Editing a nanobody against GrlR

The starting design is a nanobody modelled against GrlR, a negative regulator from Enterobacterales.

Target sequence: MKDGIYKLIFNTNVNRNGMLNGILTVRDGRINGGDYVCYYKGKVSGSTAEVKSVPHNKHDTNAFNGHSPVDLELRIEEHGAAYLFKGNVVGDRSNEIHGELHFLSDLA

Starting nanobody: QVQLQESGGGLVQAGGSLRLSCAASGSVSSIYIMTWYRQAPGKQREWVATMFSSGAKEYASSVEGRFTLSRDNAKNTVYLQMNSLKPEDTAVYYCNLYQDDENYWGQGTQVTVSS

Numbering runs sequentially along each chain, not by an antibody scheme. Every structure and every verdict on binding here is computed rather than measured.

The nanobody's framework residues Y37, Q44, R45, W47 and W105 meet the target's N11 and the loop from N13 to G18. CDR2 lies across the target strands carrying L84, H98 and E100, while CDR1 and CDR3 reach target I9 and M19. Each step edits the incumbent, the best design so far, and is judged against it.

1. Problem: Is the interaction likely to be reinforced by S to R at position 54, Y to W at 98 and N to S at 103? S54 touches target H79, Y98 meets target I9, M19 and N21, and N103 lies against target G18 and hydrogen-bonds to the M19 backbone. Solution: No, likely badly undermined. The variant has no reliable modelled placement, so contacts cannot explain the loss or single out an edit.

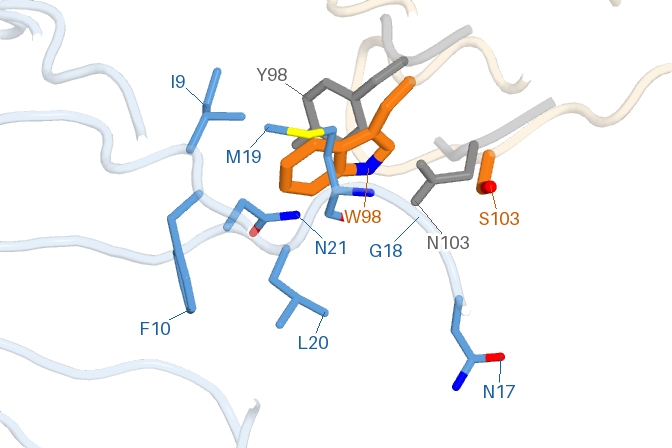
Y to W at 98 and N to S at 103, laid onto the earlier pose near target I9, G18, M19 and N21, with old side chains gray, new ones orange and target residues blue. The close-ups each come from a single predicted structure, whose polar contacts are dashed; the description keeps to bonds found in a majority of the models.

2. Problem: Could M to V at position 34, F to L at 52, S to I at 53 and A to G at 56 cost the binder some grip? M34 has no steady contact, F52 covers target L84 and H98 through E100, S53 hydrogen-bonds to target E100, and A56 touches target L84. Solution: No, the predicted grip tightens, and this variant becomes the incumbent. L52 keeps target G99 and E100, while I53 retains a backbone bond to E100 and rests against it and H102. Binder S54 gains backbone bonds to target H79 and E100. A slimmer CDR2 may settle closer, though no edit is isolated.

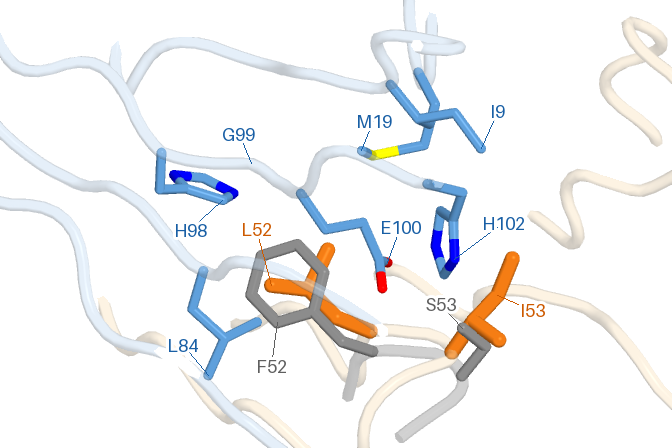
F to L at 52 and S to I at 53, near target L84, G99, E100 and H102.

3. Problem: Is this binder improved by I to V at position 33, T to A at 35 and Y to F at 98? I33 and Y98 both touch target I9 and M19, Y98 also hydrogen-bonds to target N21, and T35 grazes M19. Solution: It appears so in the prediction, and all three edits carry forward. V33 keeps target M19, A35 has no steady contact, and F98 lies against target I9, M19 and N21. Binder T50 now reaches M19 too. Together, the smaller side chains may fit this largely nonpolar patch better.

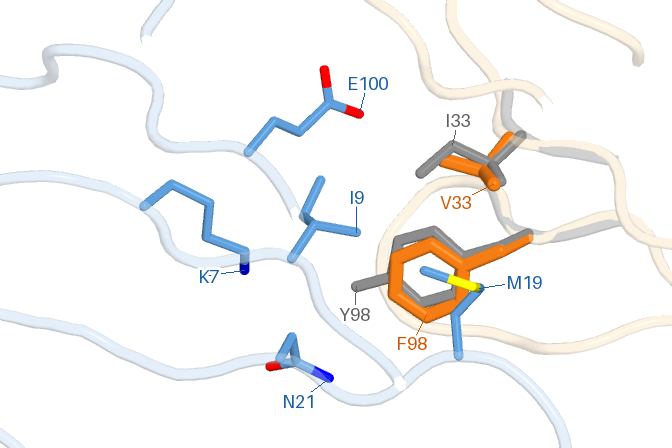
Y to F at 98 and I to V at 33, near target I9, M19 and N21.

4. Problem: Is the interaction likely to be reinforced by S to N at position 54? The serine's backbone hydrogen-bonds to target H79 and E100, and its hydroxyl to E100. Solution: No, likely undermined. Asparagine still bonds to both, but loses the backbone link to E100, and binder T50 leaves target M19. The longer side chain probably shifts the loop.

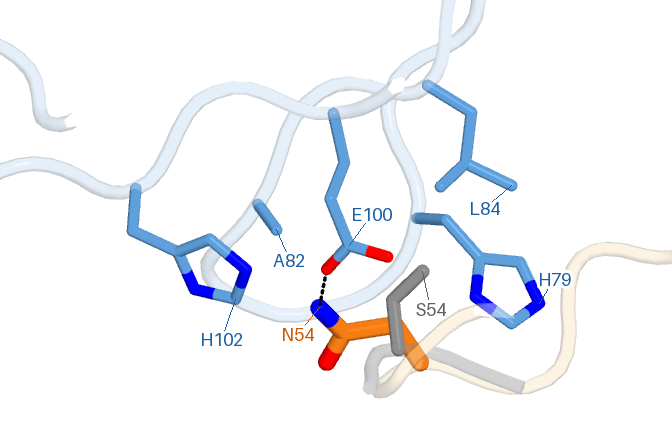
S to N at 54, near target H79 and E100.

5. Problem: Could L to Y at position 52, I to K at 53, F to L at 98 and D to A at 101 cost some grip? L52 touches target G99 and E100, I53 target E100 and H102, and F98 target I9, M19 and N21. D101 forms a salt bridge with target K7. Solution: Yes, the modelled grip loosens sharply. Y52 gains extensive contacts, but the salt bridge goes, as do the hydrogen bonds from binder T50 to target H98 and from binder Y37 to the target G18 backbone. The tyrosine may displace its neighbours, though any of the edits could contribute.

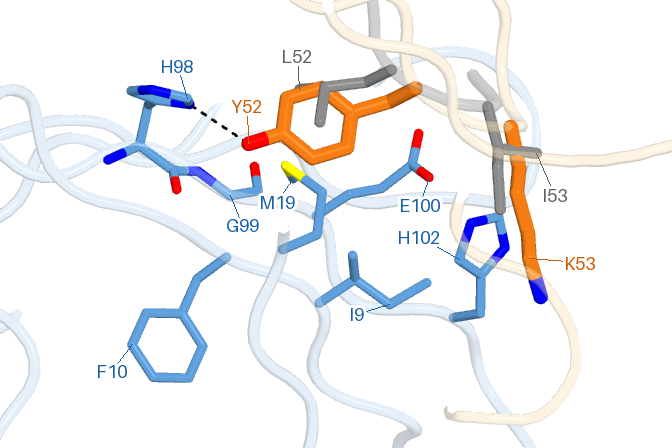
L to Y at 52 and I to K at 53, near target I9, M19, H98, E100 and H102.

6. Problem: Is this binder improved by L to P at position 52, where leucine rests on target G99 and E100? Solution: It appears not; predicted binding worsens greatly. Proline touches target L84 instead, and binder Y37 loses its bond to target G18. The short, rigid ring probably reshapes CDR2 and leaves the leucine's space unfilled.

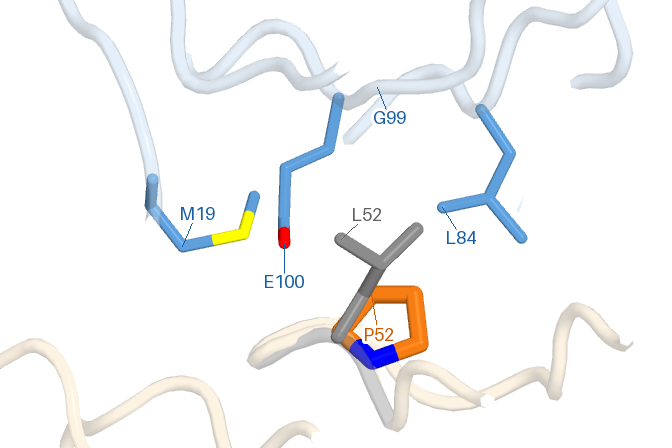
L to P at 52, near target L84, G99 and E100.

7. Problem: Is the interaction likely to be reinforced by T to I at position 50? The threonine touches target M19 and hydrogen-bonds to target H98. Solution: No, likely severely undermined. Isoleucine touches both but has no hydroxyl for the bond, and binder Y37, W47 and L52 each lose contact with part of the target. A small polar group seems to suit this spot beside the histidine.

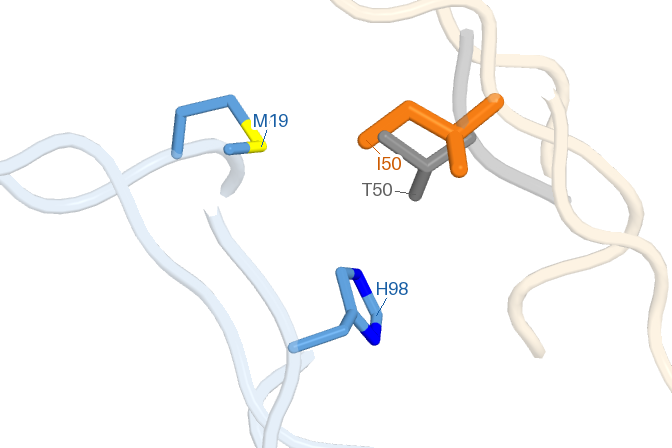
T to I at 50, near target M19 and H98.

8. Problem: Could G to L at position 56, where glycine only brushes target L84, cost some grip? Solution: Yes, the predicted grip loosens greatly. Leucine does settle against L84, but binder S54 loses its backbone bond to target H79. Glycine may permit a loop shape that a bulky residue disturbs.

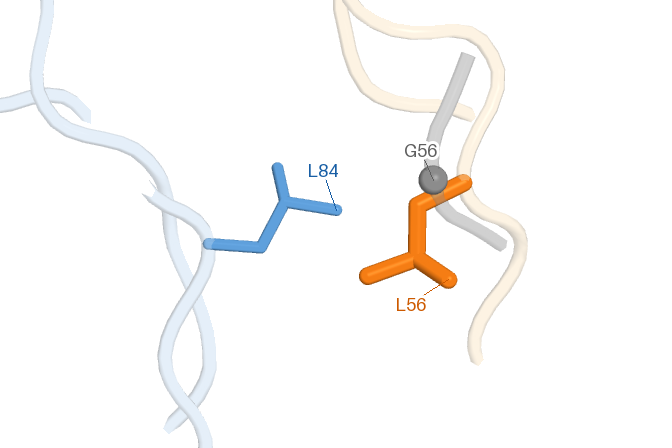
G to L at 56, beside target L84.

9. Problem: Is this binder improved by L to V at position 52, the contact with target G99 and E100? Solution: It appears not; computed binding worsens. Valine keeps E100 but lets go of G99, probably because it is too short. Having no side chain, a glycine in the target leaves a hollow that takes some reach to fill.

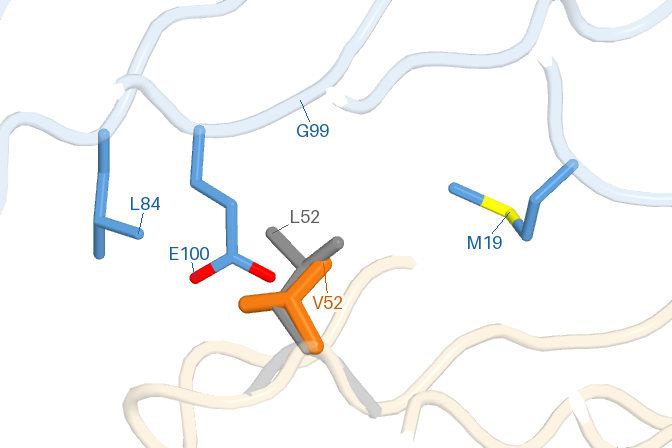
L to V at 52, near target G99 and E100.

10. Problem: Is the interaction likely to be reinforced by L to M at position 52, again facing target G99 and E100? Solution: No, likely undermined. Methionine keeps both and adds target M19 and L84, yet binder I53 stops resting against E100, and binder D101 leaves target N21. Leucine's compact branching may fit better than a long, flexible chain.

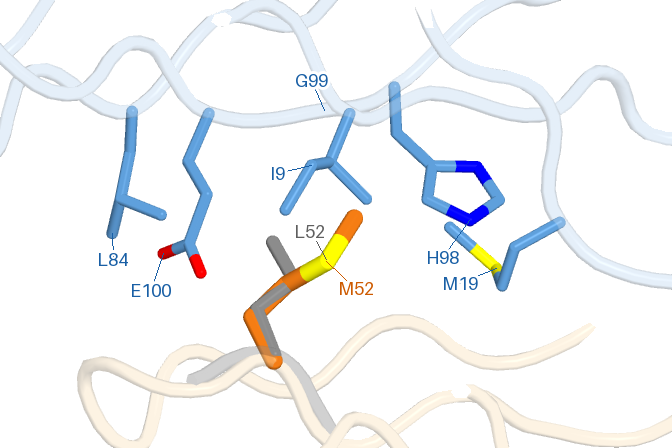
L to M at 52, near target M19, L84, G99 and E100.

11. Problem: Could T to P at position 50, L to F at 52, G to D at 55 and D to T at 101 cost some grip? T50 bonds to target H98, L52 meets target G99 and E100, G55 skims target H79, and D101 pairs with target K7. Solution: Yes, the expected grip loosens a great deal. F52 adds target M19 and L84, but P50 loses H98 and the salt bridge disappears. Step 7 makes position 50 a plausible cause, though it is not isolated here.

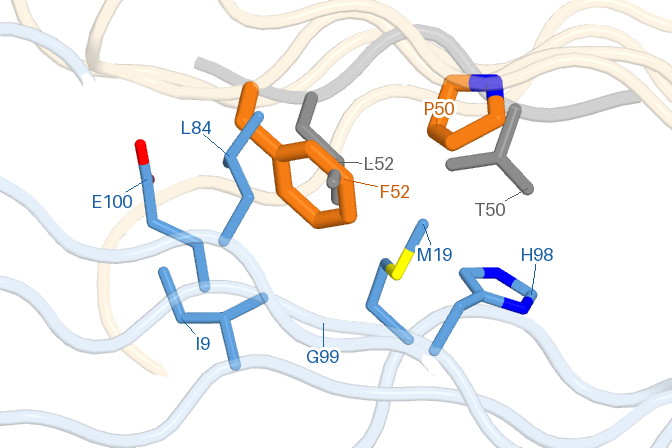
L to F at 52 and T to P at 50, near target M19, L84, H98 and E100.

12. Problem: Is this binder improved by S to D at position 54, where serine hydrogen-bonds to target H79 and E100? Solution: It appears not; predicted binding is far worse. Aspartate keeps the backbone bond to H79 but loses those to E100 and sets a negative charge beside it. Repulsion probably explains why it fares worse than asparagine.

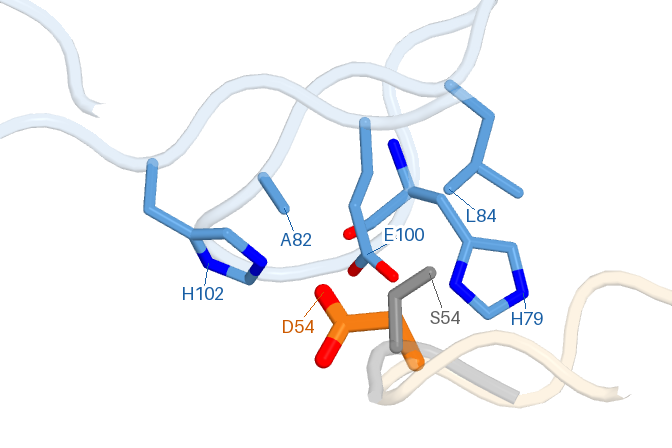
S to D at 54, near target H79 and E100.

13. Problem: Is the interaction likely to be reinforced by I to P at position 53, G to F at 56, N to V at 96 and D to Q at 101? I53's backbone bonds to target E100, G56 grazes target L84, N96 grazes target G18 and M19, and D101 pairs with target K7. Solution: No, likely heavily undermined. Proline lacks a backbone NH, and the E100 bond goes, as does the salt bridge. F56 meets target H79 and L84, while binder S54 loses its bond to H79. Several losses may add up.

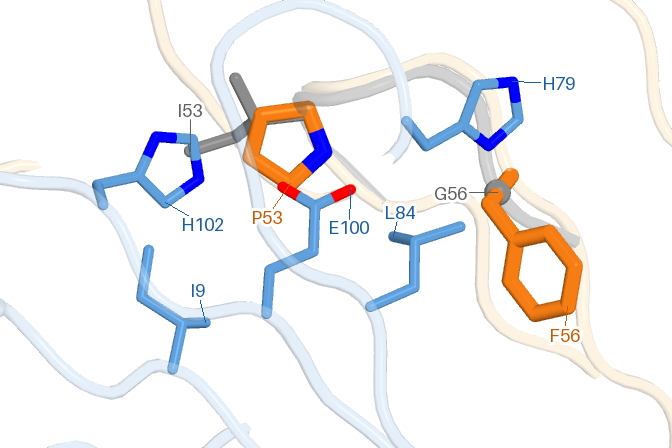
I to P at 53 and G to F at 56, near target H79, L84, E100 and H102.

14. Problem: Could E to F at position 58 cost some grip? The glutamate forms a salt bridge with target K86 in the starting design, but in the incumbent only touches target H98. Solution: No, the predicted grip tightens, making this the new incumbent. Phenylalanine lies against both K86 and H98. Its ring probably covers the lysine's hydrocarbon stem and the histidine better than an unpaired charge does.

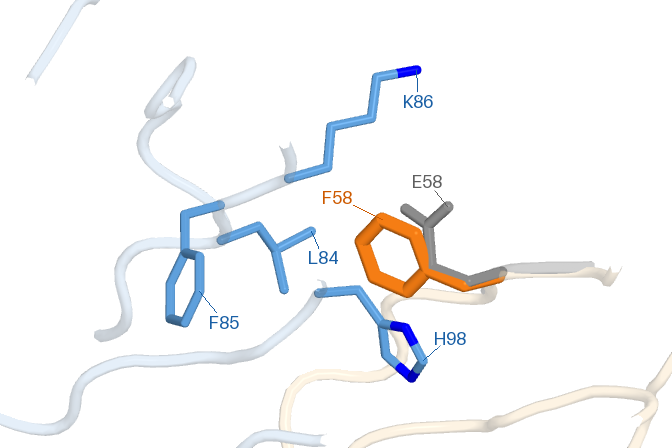
E to F at 58, near target K86 and H98.

15. Problem: Is this binder improved by D to G at position 101, where aspartate forms a salt bridge with target K7? Solution: It appears not; predicted binding hardly changes, and the incumbent stays. Glycine loses the bridge and only brushes target N21. The charge pair seems to add little, so its loss is unlikely to explain steps 5, 11 and 13.

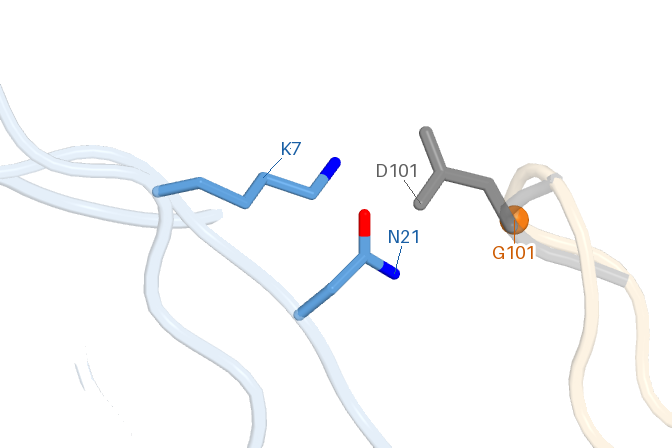
D to G at 101, near target K7 and N21.

16. Problem: Is the interaction likely to be reinforced by L to W at position 52, G to R at 55, N to M at 96 and N to A at 103? L52 touches target G99 and E100, G55 skims target H79, N96 skims target G18 and M19, and N103 bonds to the M19 backbone. Solution: No, likely greatly undermined. W52 spreads from target I9 to L84, and M96 rests on G18 and M19, but the hydrogen bonds at binder positions 50 and 103 vanish. Crowding is plausible, though the blame cannot be divided.

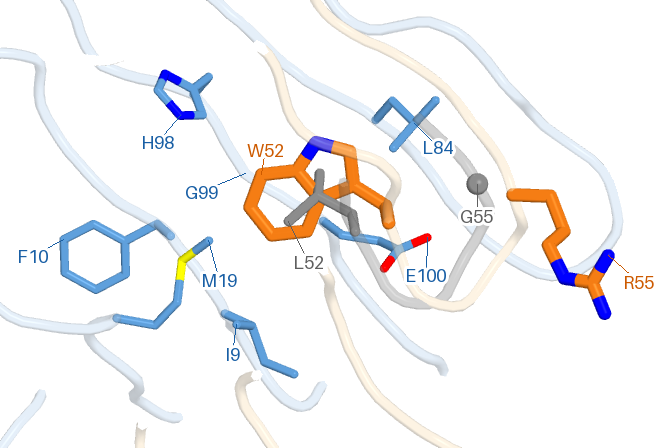
L to W at 52 and G to R at 55, near target I9, M19, L84 and H98.

17. Problem: Could G to A at position 55, where glycine only grazes target H79, cost some grip? Solution: No, the modelled grip stays about as before, and the incumbent is kept. Alanine grazes H79 too, suggesting room for a methyl group but nothing for it to gain.

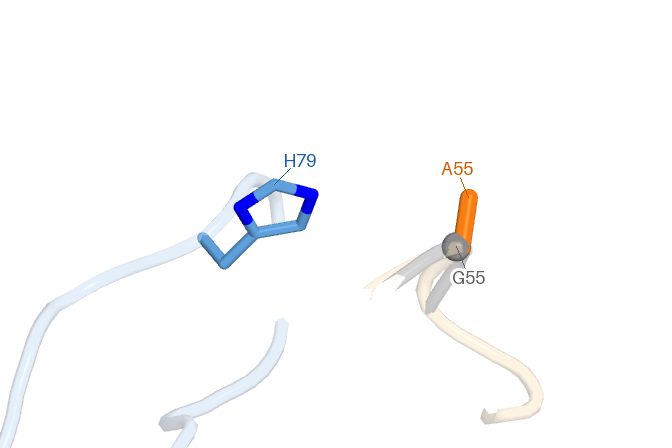
G to A at 55, beside target H79.

18. Problem: Is this binder improved by G to Y at position 56, where glycine lightly touches target H79 and L84? Solution: It appears not; predicted binding worsens. Tyrosine rests on L84, but binder S54 loses its backbone bond to H79, as it does with leucine or phenylalanine at 56. Bulk here probably moves the loop.

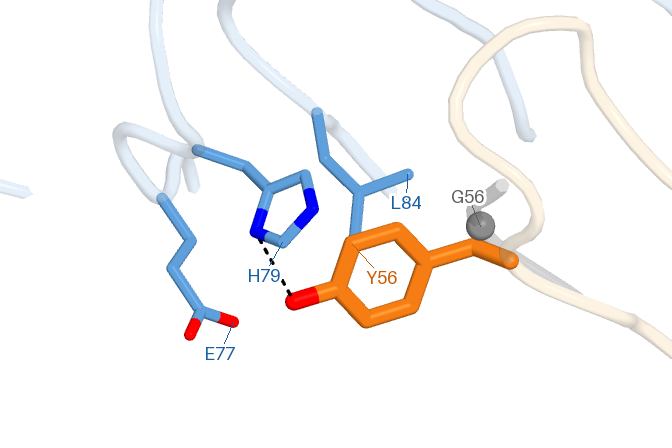
G to Y at 56, near target H79 and L84.

The best design overall comes from step 14 and carries the edits of steps 2, 3 and 14. Its modelled interface is confident, and it is predicted to bind far better than the start.

Final nanobody: QVQLQESGGGLVQAGGSLRLSCAASGSVSSIYVVAWYRQAPGKQREWVATMLISGGKFYASSVEGRFTLSRDNAKNTVYLQMNSLKPEDTAVYYCNLFQDDENYWGQGTQVTVSS

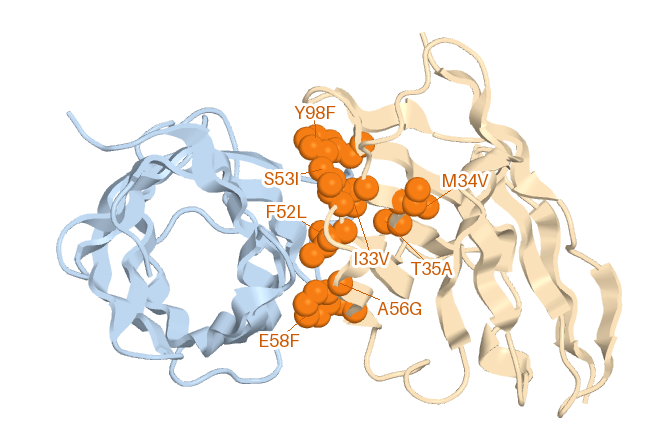
The whole final complex, with the target pale blue, the binder pale orange and side chains that differ from the start as orange spheres.

Against GrlR, the predictions favor a compact CDR2 with its hydrogen bonds intact. That means a small hydroxyl side chain at binder position 50 for target H98, leucine at 52 over target G99 and E100, a backbone at 53 free to bond to E100, serine at 54 for target H79 and E100, and glycine at 56. An aromatic ring at 58 suits target K86 and H98.

The favored design also sets V33 against target M19 and F98 against target I9, M19 and N21, though neither edit is tested alone. Binder N103 and the unedited framework hold the target's loop from N13 to M19. Position 55 tolerates alanine, and 101 can give up its charge.

The predictions disfavor a negative charge beside target E100, loss of the hydroxyl at 50, shorter, longer or rigid replacements for leucine at 52, and bulk at 56. Added contact tends not to pay when it unseats a neighbouring hydrogen bond.